Design review of a minibinder against 2-amino-3-ketobutyrate coenzyme A ligase

The target was 2-amino-3-ketobutyrate coenzyme A ligase from Bacteroidota.

Target sequence: MAAAGIKAFGLLRESNDLQDKLHENVDYFVAKMKEANFDIKPTQSAICAVMLYDAKLSQEFASELLDEGIYVTGFYYPVVPKGEARIRVQLSAGHRREHLDKAIAAFTKVGKKLNVI

Starting binder sequence: QSEEEAEEAIENVREQLEYVVENPESPEAEEILEFQAEYAEKLIKALGGNERLKREVEEILEEYERRLQ

Predicted starting complex, target first:
Amino acid sequence: MAAAGIKAFGLLRESNDLQDKLHENVDYFVAKMKEANFDIKPTQSAICAVMLYDAKLSQEFASELLDEGIYVTGFYYPVVPKGEARIRVQLSAGHRREHLDKAIAAFTKVGKKLNVI
Amino acid sequence: QSEEEAEEAIENVREQLEYVVENPESPEAEEILEFQAEYAEKLIKALGGNERLKREVEEILEEYERRLQ
Repeated sequence: MAAAGIKAFGLLRESNDLQDKLHENVDYFVAKMKEANFDIKPTQSAICAVMLYDAKLSQEFASELLDEGIYVTGFYYPVVPKGEARIRVQLSAGHRREHLDKAIAAFTKVGKKLNVI
Repeated sequence: QSEEEAEEAIENVREQLEYVVENPESPEAEEILEFQAEYAEKLIKALGGNERLKREVEEILEEYERRLQ
């Protein structure tokens, strides 16, 4: 009884460790982006939406981020409702803090350049 | 990781160009086409030595150029 229960908890904790790491990365990214004054909201556990609202702004933002080495996708009408354009950022448990900091810095630089923040 | 993020960006380019081909009369179609073509060209440069992904983007551009003629 006790040995079987310990093994089951071990397997559950191992799975939860990966989920916790993912959630930590999402929480860190969201917190830092909010501190930088971006309108960001989580949509699913691994995906965050940086709301820009305007389709051309979202396109320009994605293009500028590519110059900074950040591969992100711009979503605008008709994929999302008109006036709700956004950049989707997919995070993973494998992302290291340095990668997140690079992305946050790039978003901040472009955001100031384009007067989003 | 970086390669997975690039693959997602490539998929988004394909999705947006497909919308243009399927909806050529849409008021947004010309704007979408112009931005996605520009983004795809920049993406090819950004992919550097990743020949597989660069080829994938190039094939997307070639396909949609044909379909939009």

All structures and outcomes described here were predicted by computation, and none was measured in the laboratory.

Round 1 changed Y to L at position 39, in the binder's second helix, and predicted affinity fell. Y39 had rested against the target's A62 and L66 and formed a hydrogen bond to the backbone of its V72. With leucine, the binder could not be placed reliably, so there were no new contacts to compare. A smaller, nonaromatic side chain may have filled this site poorly. The starting design remained the baseline.

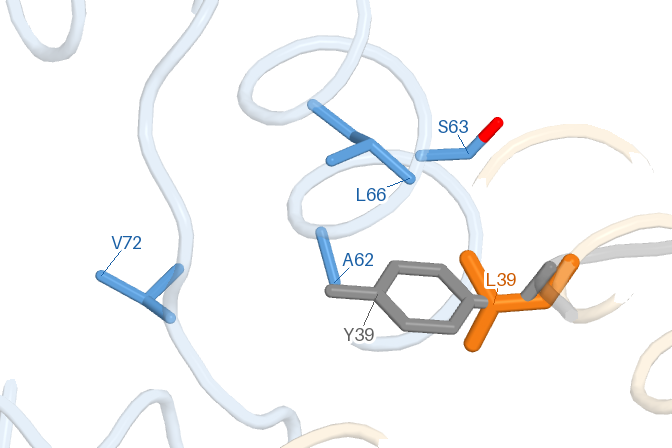
Y to L at binder position 39, with the old side chain in gray, the new one in orange and target residues A62, S63, L66 and V72 in blue. The close-ups each come from a single predicted structure, whose polar contacts are dashed; the text goes by what most predictions agree on, which may be fewer bonds.

Round 2 changed Y to F at position 39, which was expected to enhance affinity. Phenylalanine gave up the hydrogen bond to target V72, kept the packing against A62 and L66, and added T73. Elsewhere, binder F35 and K42 gained packing against target A55 and S63, respectively, while binder A46 lost target L66. The site appeared to value the ring more than the hydroxyl, which can be costly to bury. This variant became the baseline.

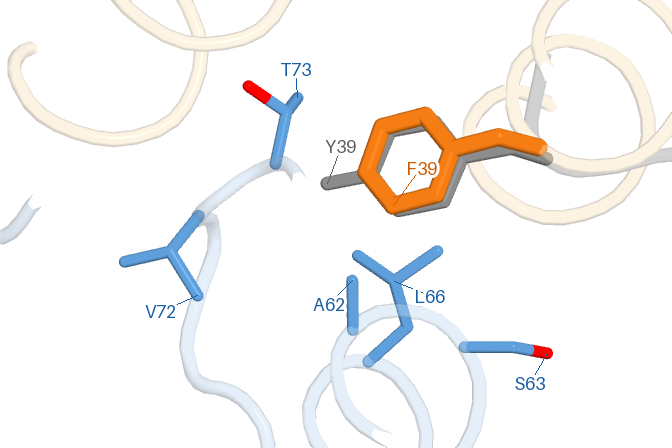
Y to F at position 39, beside target A62, L66, V72 and T73.

Round 3 combined Q to A at position 1 with Q to I at position 36, and predicted affinity fell sharply. At the binder's tip, Q1 had packed against target H99 and hydrogen bonded to it, while Q36 in the second helix had only grazed target G74 and Y76. Both changes removed a polar amide, but the variant had no dependable binding geometry, and neither could be blamed alone. Both were dropped.

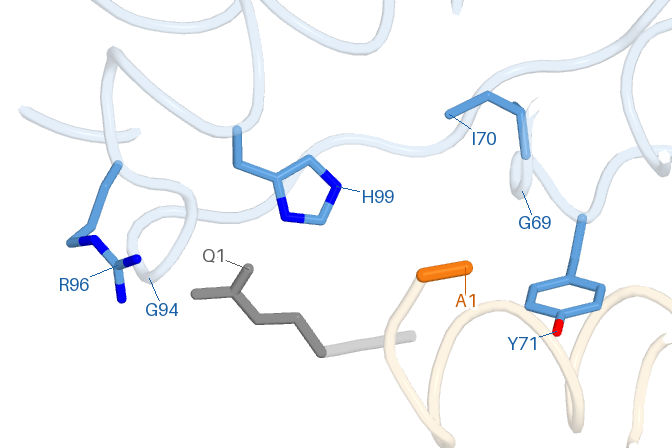
Q to A at position 1, with the variant laid onto the earlier design's pose near target Y71, R96 and H99.

Round 4 made two changes in the first helix, Q to Y at position 16 and Y to W at position 19. Predicted affinity rose substantially. Q16 had made a hydrogen bond to the backbone of target G74, whereas Y16 bonded to the backbone of target Y76 and lay against Y76, P78 and V79. W19 kept its predecessor's contact with target P78 and also reached Y77. Large rings plausibly suited this loop of aromatic and nonpolar residues, although the round did not separate their contributions.

Among other shifts, binder Q36 gained a hydrogen bond to target Y76, while binder Q1, E5 and N12 lost packing against target H99, Y71 and F75, respectively. Both changes joined F39 in the new baseline.

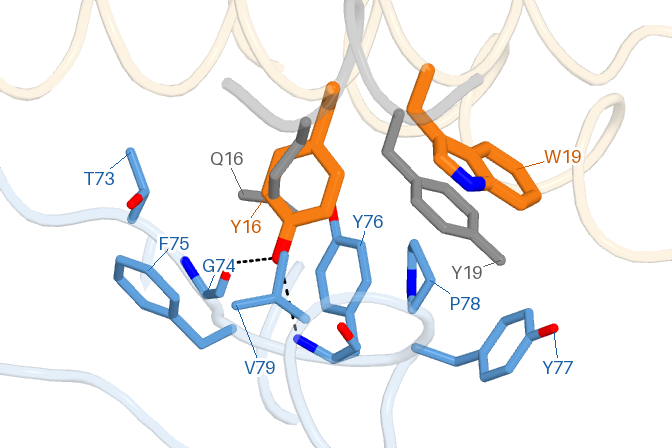
Q to Y at position 16 and Y to W at position 19, along target residues T73 to V79.

Round 5 paired F to M at position 39 with L to V at position 43, both in the second helix, and was expected to reduce affinity greatly. Methionine retained the contacts with target A62, S63 and L66 but traded T73 for Q59. The shorter valine still met target L66 but no longer reached Y71. New hydrogen bonds from binder E38 to target Q59 and S63 apparently could not offset the loss of the ring, the reach, or both. The baseline was kept.

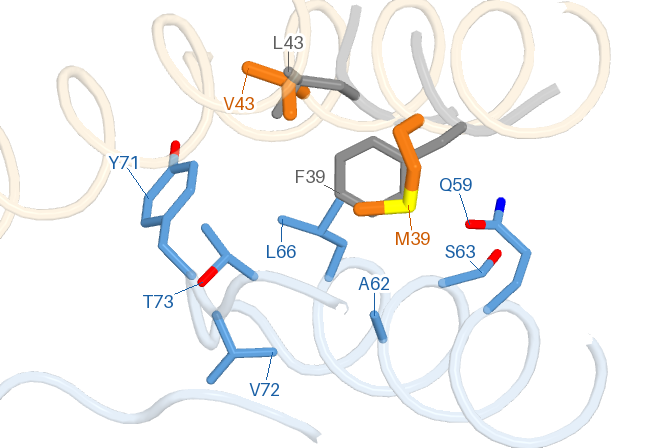
F to M at position 39 and L to V at position 43, with target Q59, A62, L66, Y71 and T73.

In round 6, E to I at position 5, early in the first helix, brought a large fall in predicted affinity. The glutamate's hydrogen bond to target H95 gave way to isoleucine packing against target Y71. A bulky, branched side chain might have been awkward there, but the contacts did not explain so large an effect. E5 was retained.

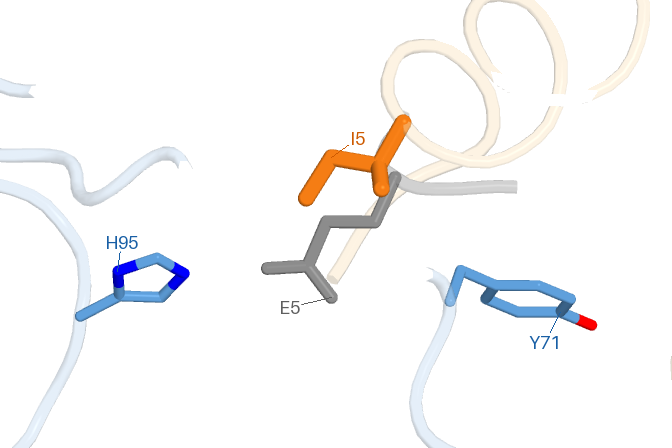
E to I at position 5, near target Y71 and H95.

Round 7 changed F to V at position 39 and A to I at position 46, and predicted affinity fell steeply. In place of phenylalanine's broad packing, valine only brushed target Q59 and L66. Farther along the second helix, A46 had touched target L66 and made a hydrogen bond through its own backbone to target Y71. I46 packed against both without that bond, and binder L43 lost its contact with L66. Added bulk at 46 evidently did not make up for a smaller residue at 39, and neither change was kept.

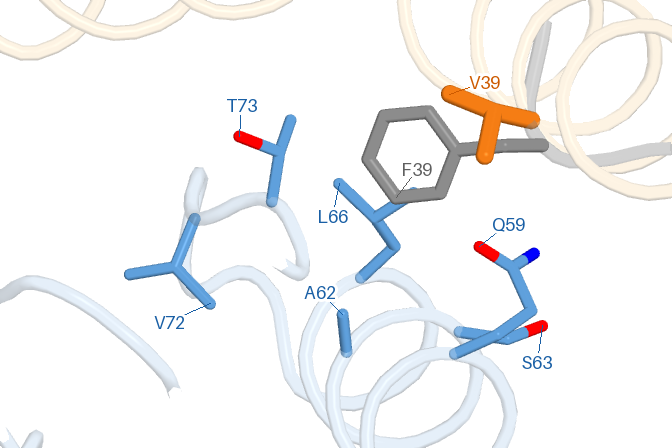
F to V at position 39, with target Q59, A62, S63, L66 and T73.

Round 8 introduced E to Q at position 28 and L to R at position 47, at opposite ends of the second helix. The pair was expected to reduce affinity markedly. Q28 stayed against target Y77 and K82 but, being neutral, lost the salt bridge to K82. R47 met target Y71 as leucine had, bringing a charge to a previously nonpolar side chain's place. Either change could have been responsible, and the baseline stood.

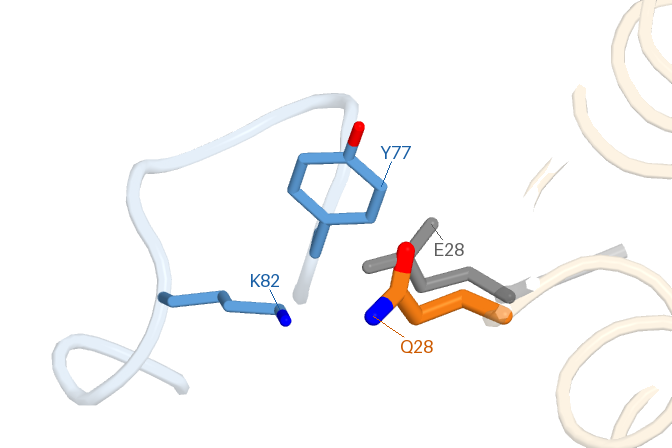
E to Q at position 28, beside target Y77 and K82.

Round 9 changed Y to N at position 16 and E to K at position 30, and predicted affinity fell by a wide margin. Asparagine lost the hydrogen bond to the backbone of target Y76 and scarcely reached V79. Binder W19 also lost target Y77, and binder F35 lost target A55 and K56. Position 30, in the second helix, had no persistent target contact before or after, so the missing tyrosine was the likelier cause, though the charge reversal could have contributed. Both changes were discarded.

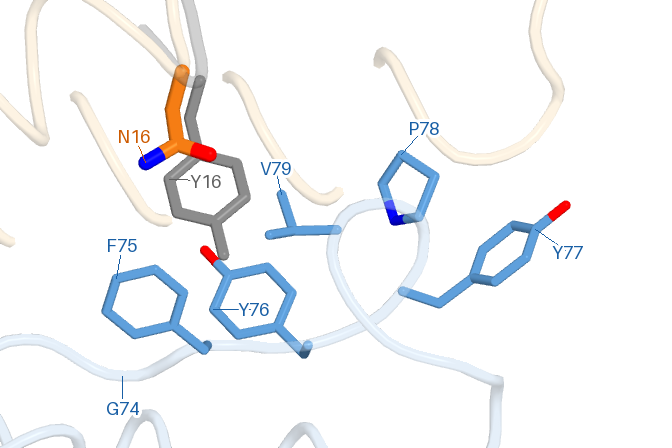
Y to N at position 16, along target residues G74 to V79.

Round 10, E to A at position 5, left predicted affinity about level. Alanine lost the hydrogen bond to target H95 and made only glancing contact with Y71. That bond therefore seemed dispensable, suggesting that the penalty in round 6 came from isoleucine itself. The baseline kept E5.

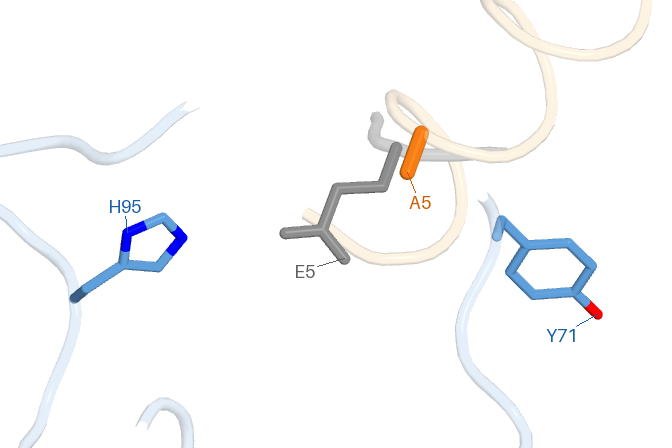
E to A at position 5, near target Y71 and H95.

Round 11 changed E to Q at position 15, with essentially no expected effect on affinity. Neither side chain at this first-helix position made lasting contact with the target, which was consistent with the charge mattering little. The change was not carried forward.

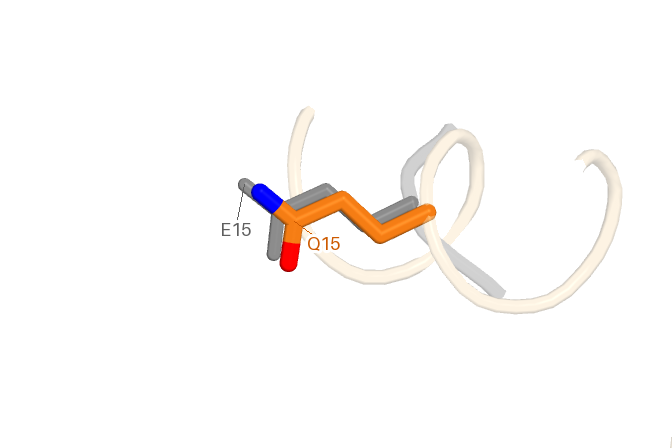
E to Q at position 15, with no target residue close enough to be drawn.

Round 12 made the change of F to V at position 39 on its own, and predicted affinity fell. Valine again lost the packing against target A62, S63 and T73 and only skimmed Q59 and L66. Neighboring gains, including a hydrogen bond from binder E38 to target S63, did not compensate. This supported a need for the ring, and the steeper fall in round 7 suggested that I46 had added a cost in that variant. F39 stayed.

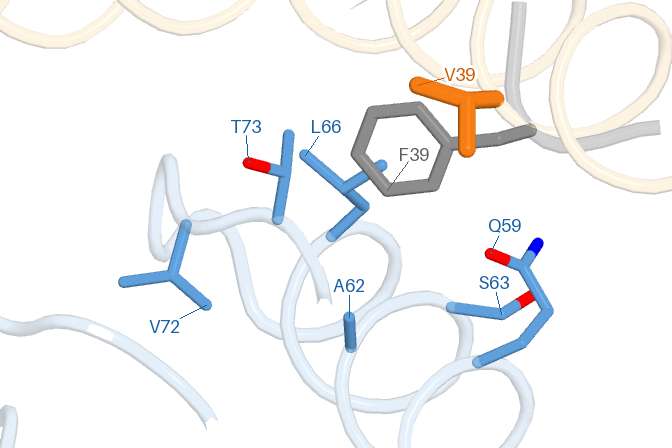
F to V at position 39, among target Q59, A62, S63, L66, V72 and T73.

Round 13 combined Q to E at position 36 with A to V at position 37, and predicted affinity held roughly steady. Glutamate preserved glutamine's hydrogen bond to target Y76, presumably because either can act as an acceptor. Position 37 did not engage the target in either form. Binder K42 gained a hydrogen bond to the backbone of target S63, while binder N12 lost its bond to target T73 and binder F35 lost some packing. The baseline was unchanged.

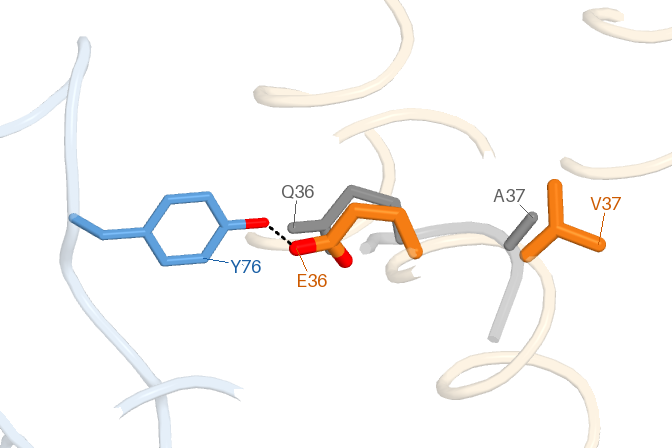
Q to E at position 36 and A to V at position 37, with target Y76.

Round 14 changed A to N at position 6 and E to V at position 28, which together were expected to reduce affinity severely. In the first helix, A6 had sat against target Y71, while E28 had met target Y77 and formed the salt bridge with K82. No trustworthy arrangement of the complex emerged. Valine could not supply that salt bridge, and asparagine may have crowded Y71, but their separate effects were unresolved. Neither was adopted.

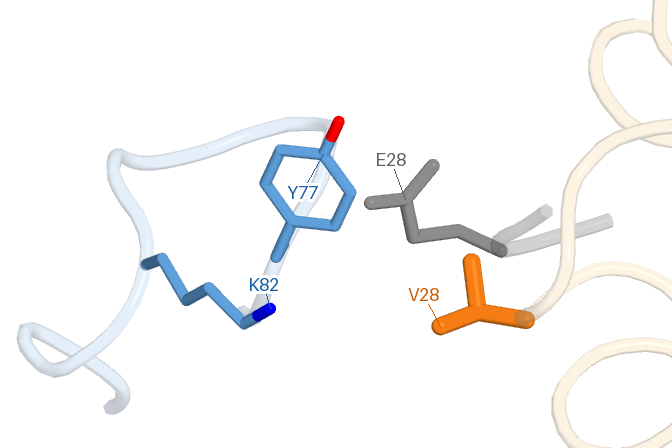
E to V at position 28, beside target Y77 and K82.

With Y to L at position 16 in round 15, predicted affinity fell sharply. Leucine kept the contact with target V79 but lost Y76, P78 and the backbone hydrogen bond, and binder W19 again lost target Y77. Hydrophobic character alone thus seemed insufficient. Tyrosine probably offered the reach, flat surface and hydroxyl that this loop favored, and it was retained.

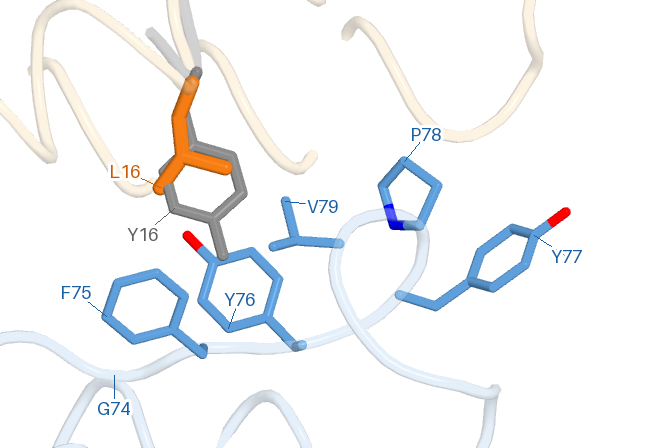
Y to L at position 16, with target Y76, Y77, P78 and V79.

Round 16 changed E to P at position 5, and predicted affinity hardly moved. Like alanine, proline gave up the hydrogen bond to target H95 and only lightly touched Y71, while binder A46 gained packing against that tyrosine. Proline is often accommodated near the start of a helix, which may explain its tolerance here. The baseline was kept.

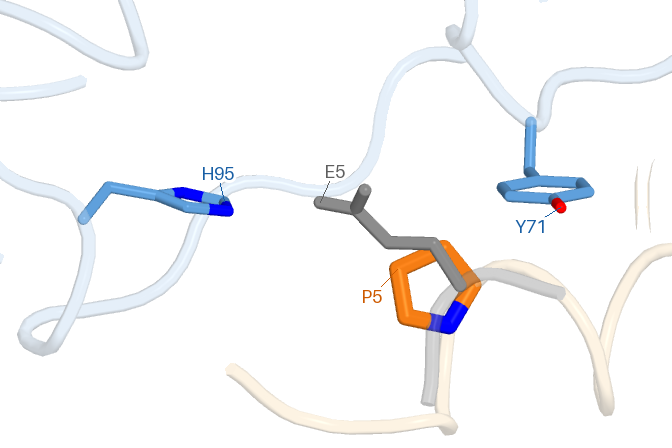
E to P at position 5, near target Y71 and H95.

The best design overall came from round 4 and carried Y16, W19 and F39. Its predicted affinity was far above that of the starting design, and its interface was modelled with confidence.

Final binder sequence: QSEEEAEEAIENVREYLEWVVENPESPEAEEILEFQAEFAEKLIKALGGNERLKREVEEILEEYERRLQ

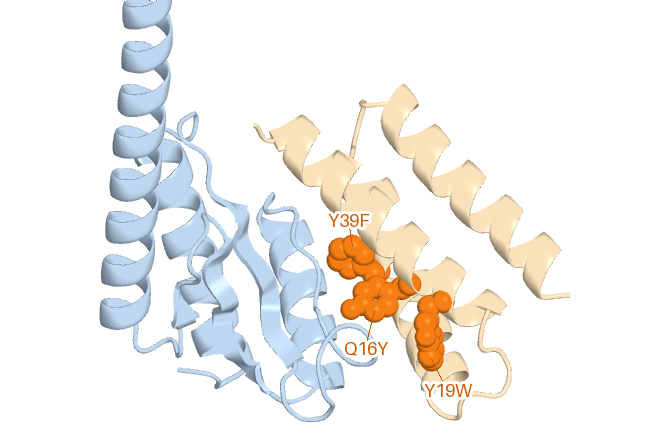
The whole final complex, with the target in pale blue, the binder in pale orange and the side chains that differ from the start as orange spheres.

The predictions favored aromatic side chains at two target patches. Against the target's Y76 to V79 loop, they favored binder Y16 with W19, although tryptophan's contribution was never isolated. Against target A62, S63, L66 and T73, they favored phenylalanine at binder position 39. Around these, nonpolar binder residues A6, L43, A46 and L47 covered target L66 and Y71, and binder F35 lay against target A55, K56, Q59 and Y76. Binder E28 and K42 formed salt bridges with target K82 and D67, and binder N12 and Q36 hydrogen bonded to target T73 and Y76. The case for keeping these supporting residues rested only on contacts and, for some, paired changes.

Binder positions 15 and 37 tolerated the changes tried, as did position 36 with glutamate and position 5 with alanine or proline. The predictions argued against isoleucine at 5, against smaller, nonaromatic residues at 16 or 39 and, less conclusively, against removing the negative charge at 28 or altering the nonpolar residues around target Y71.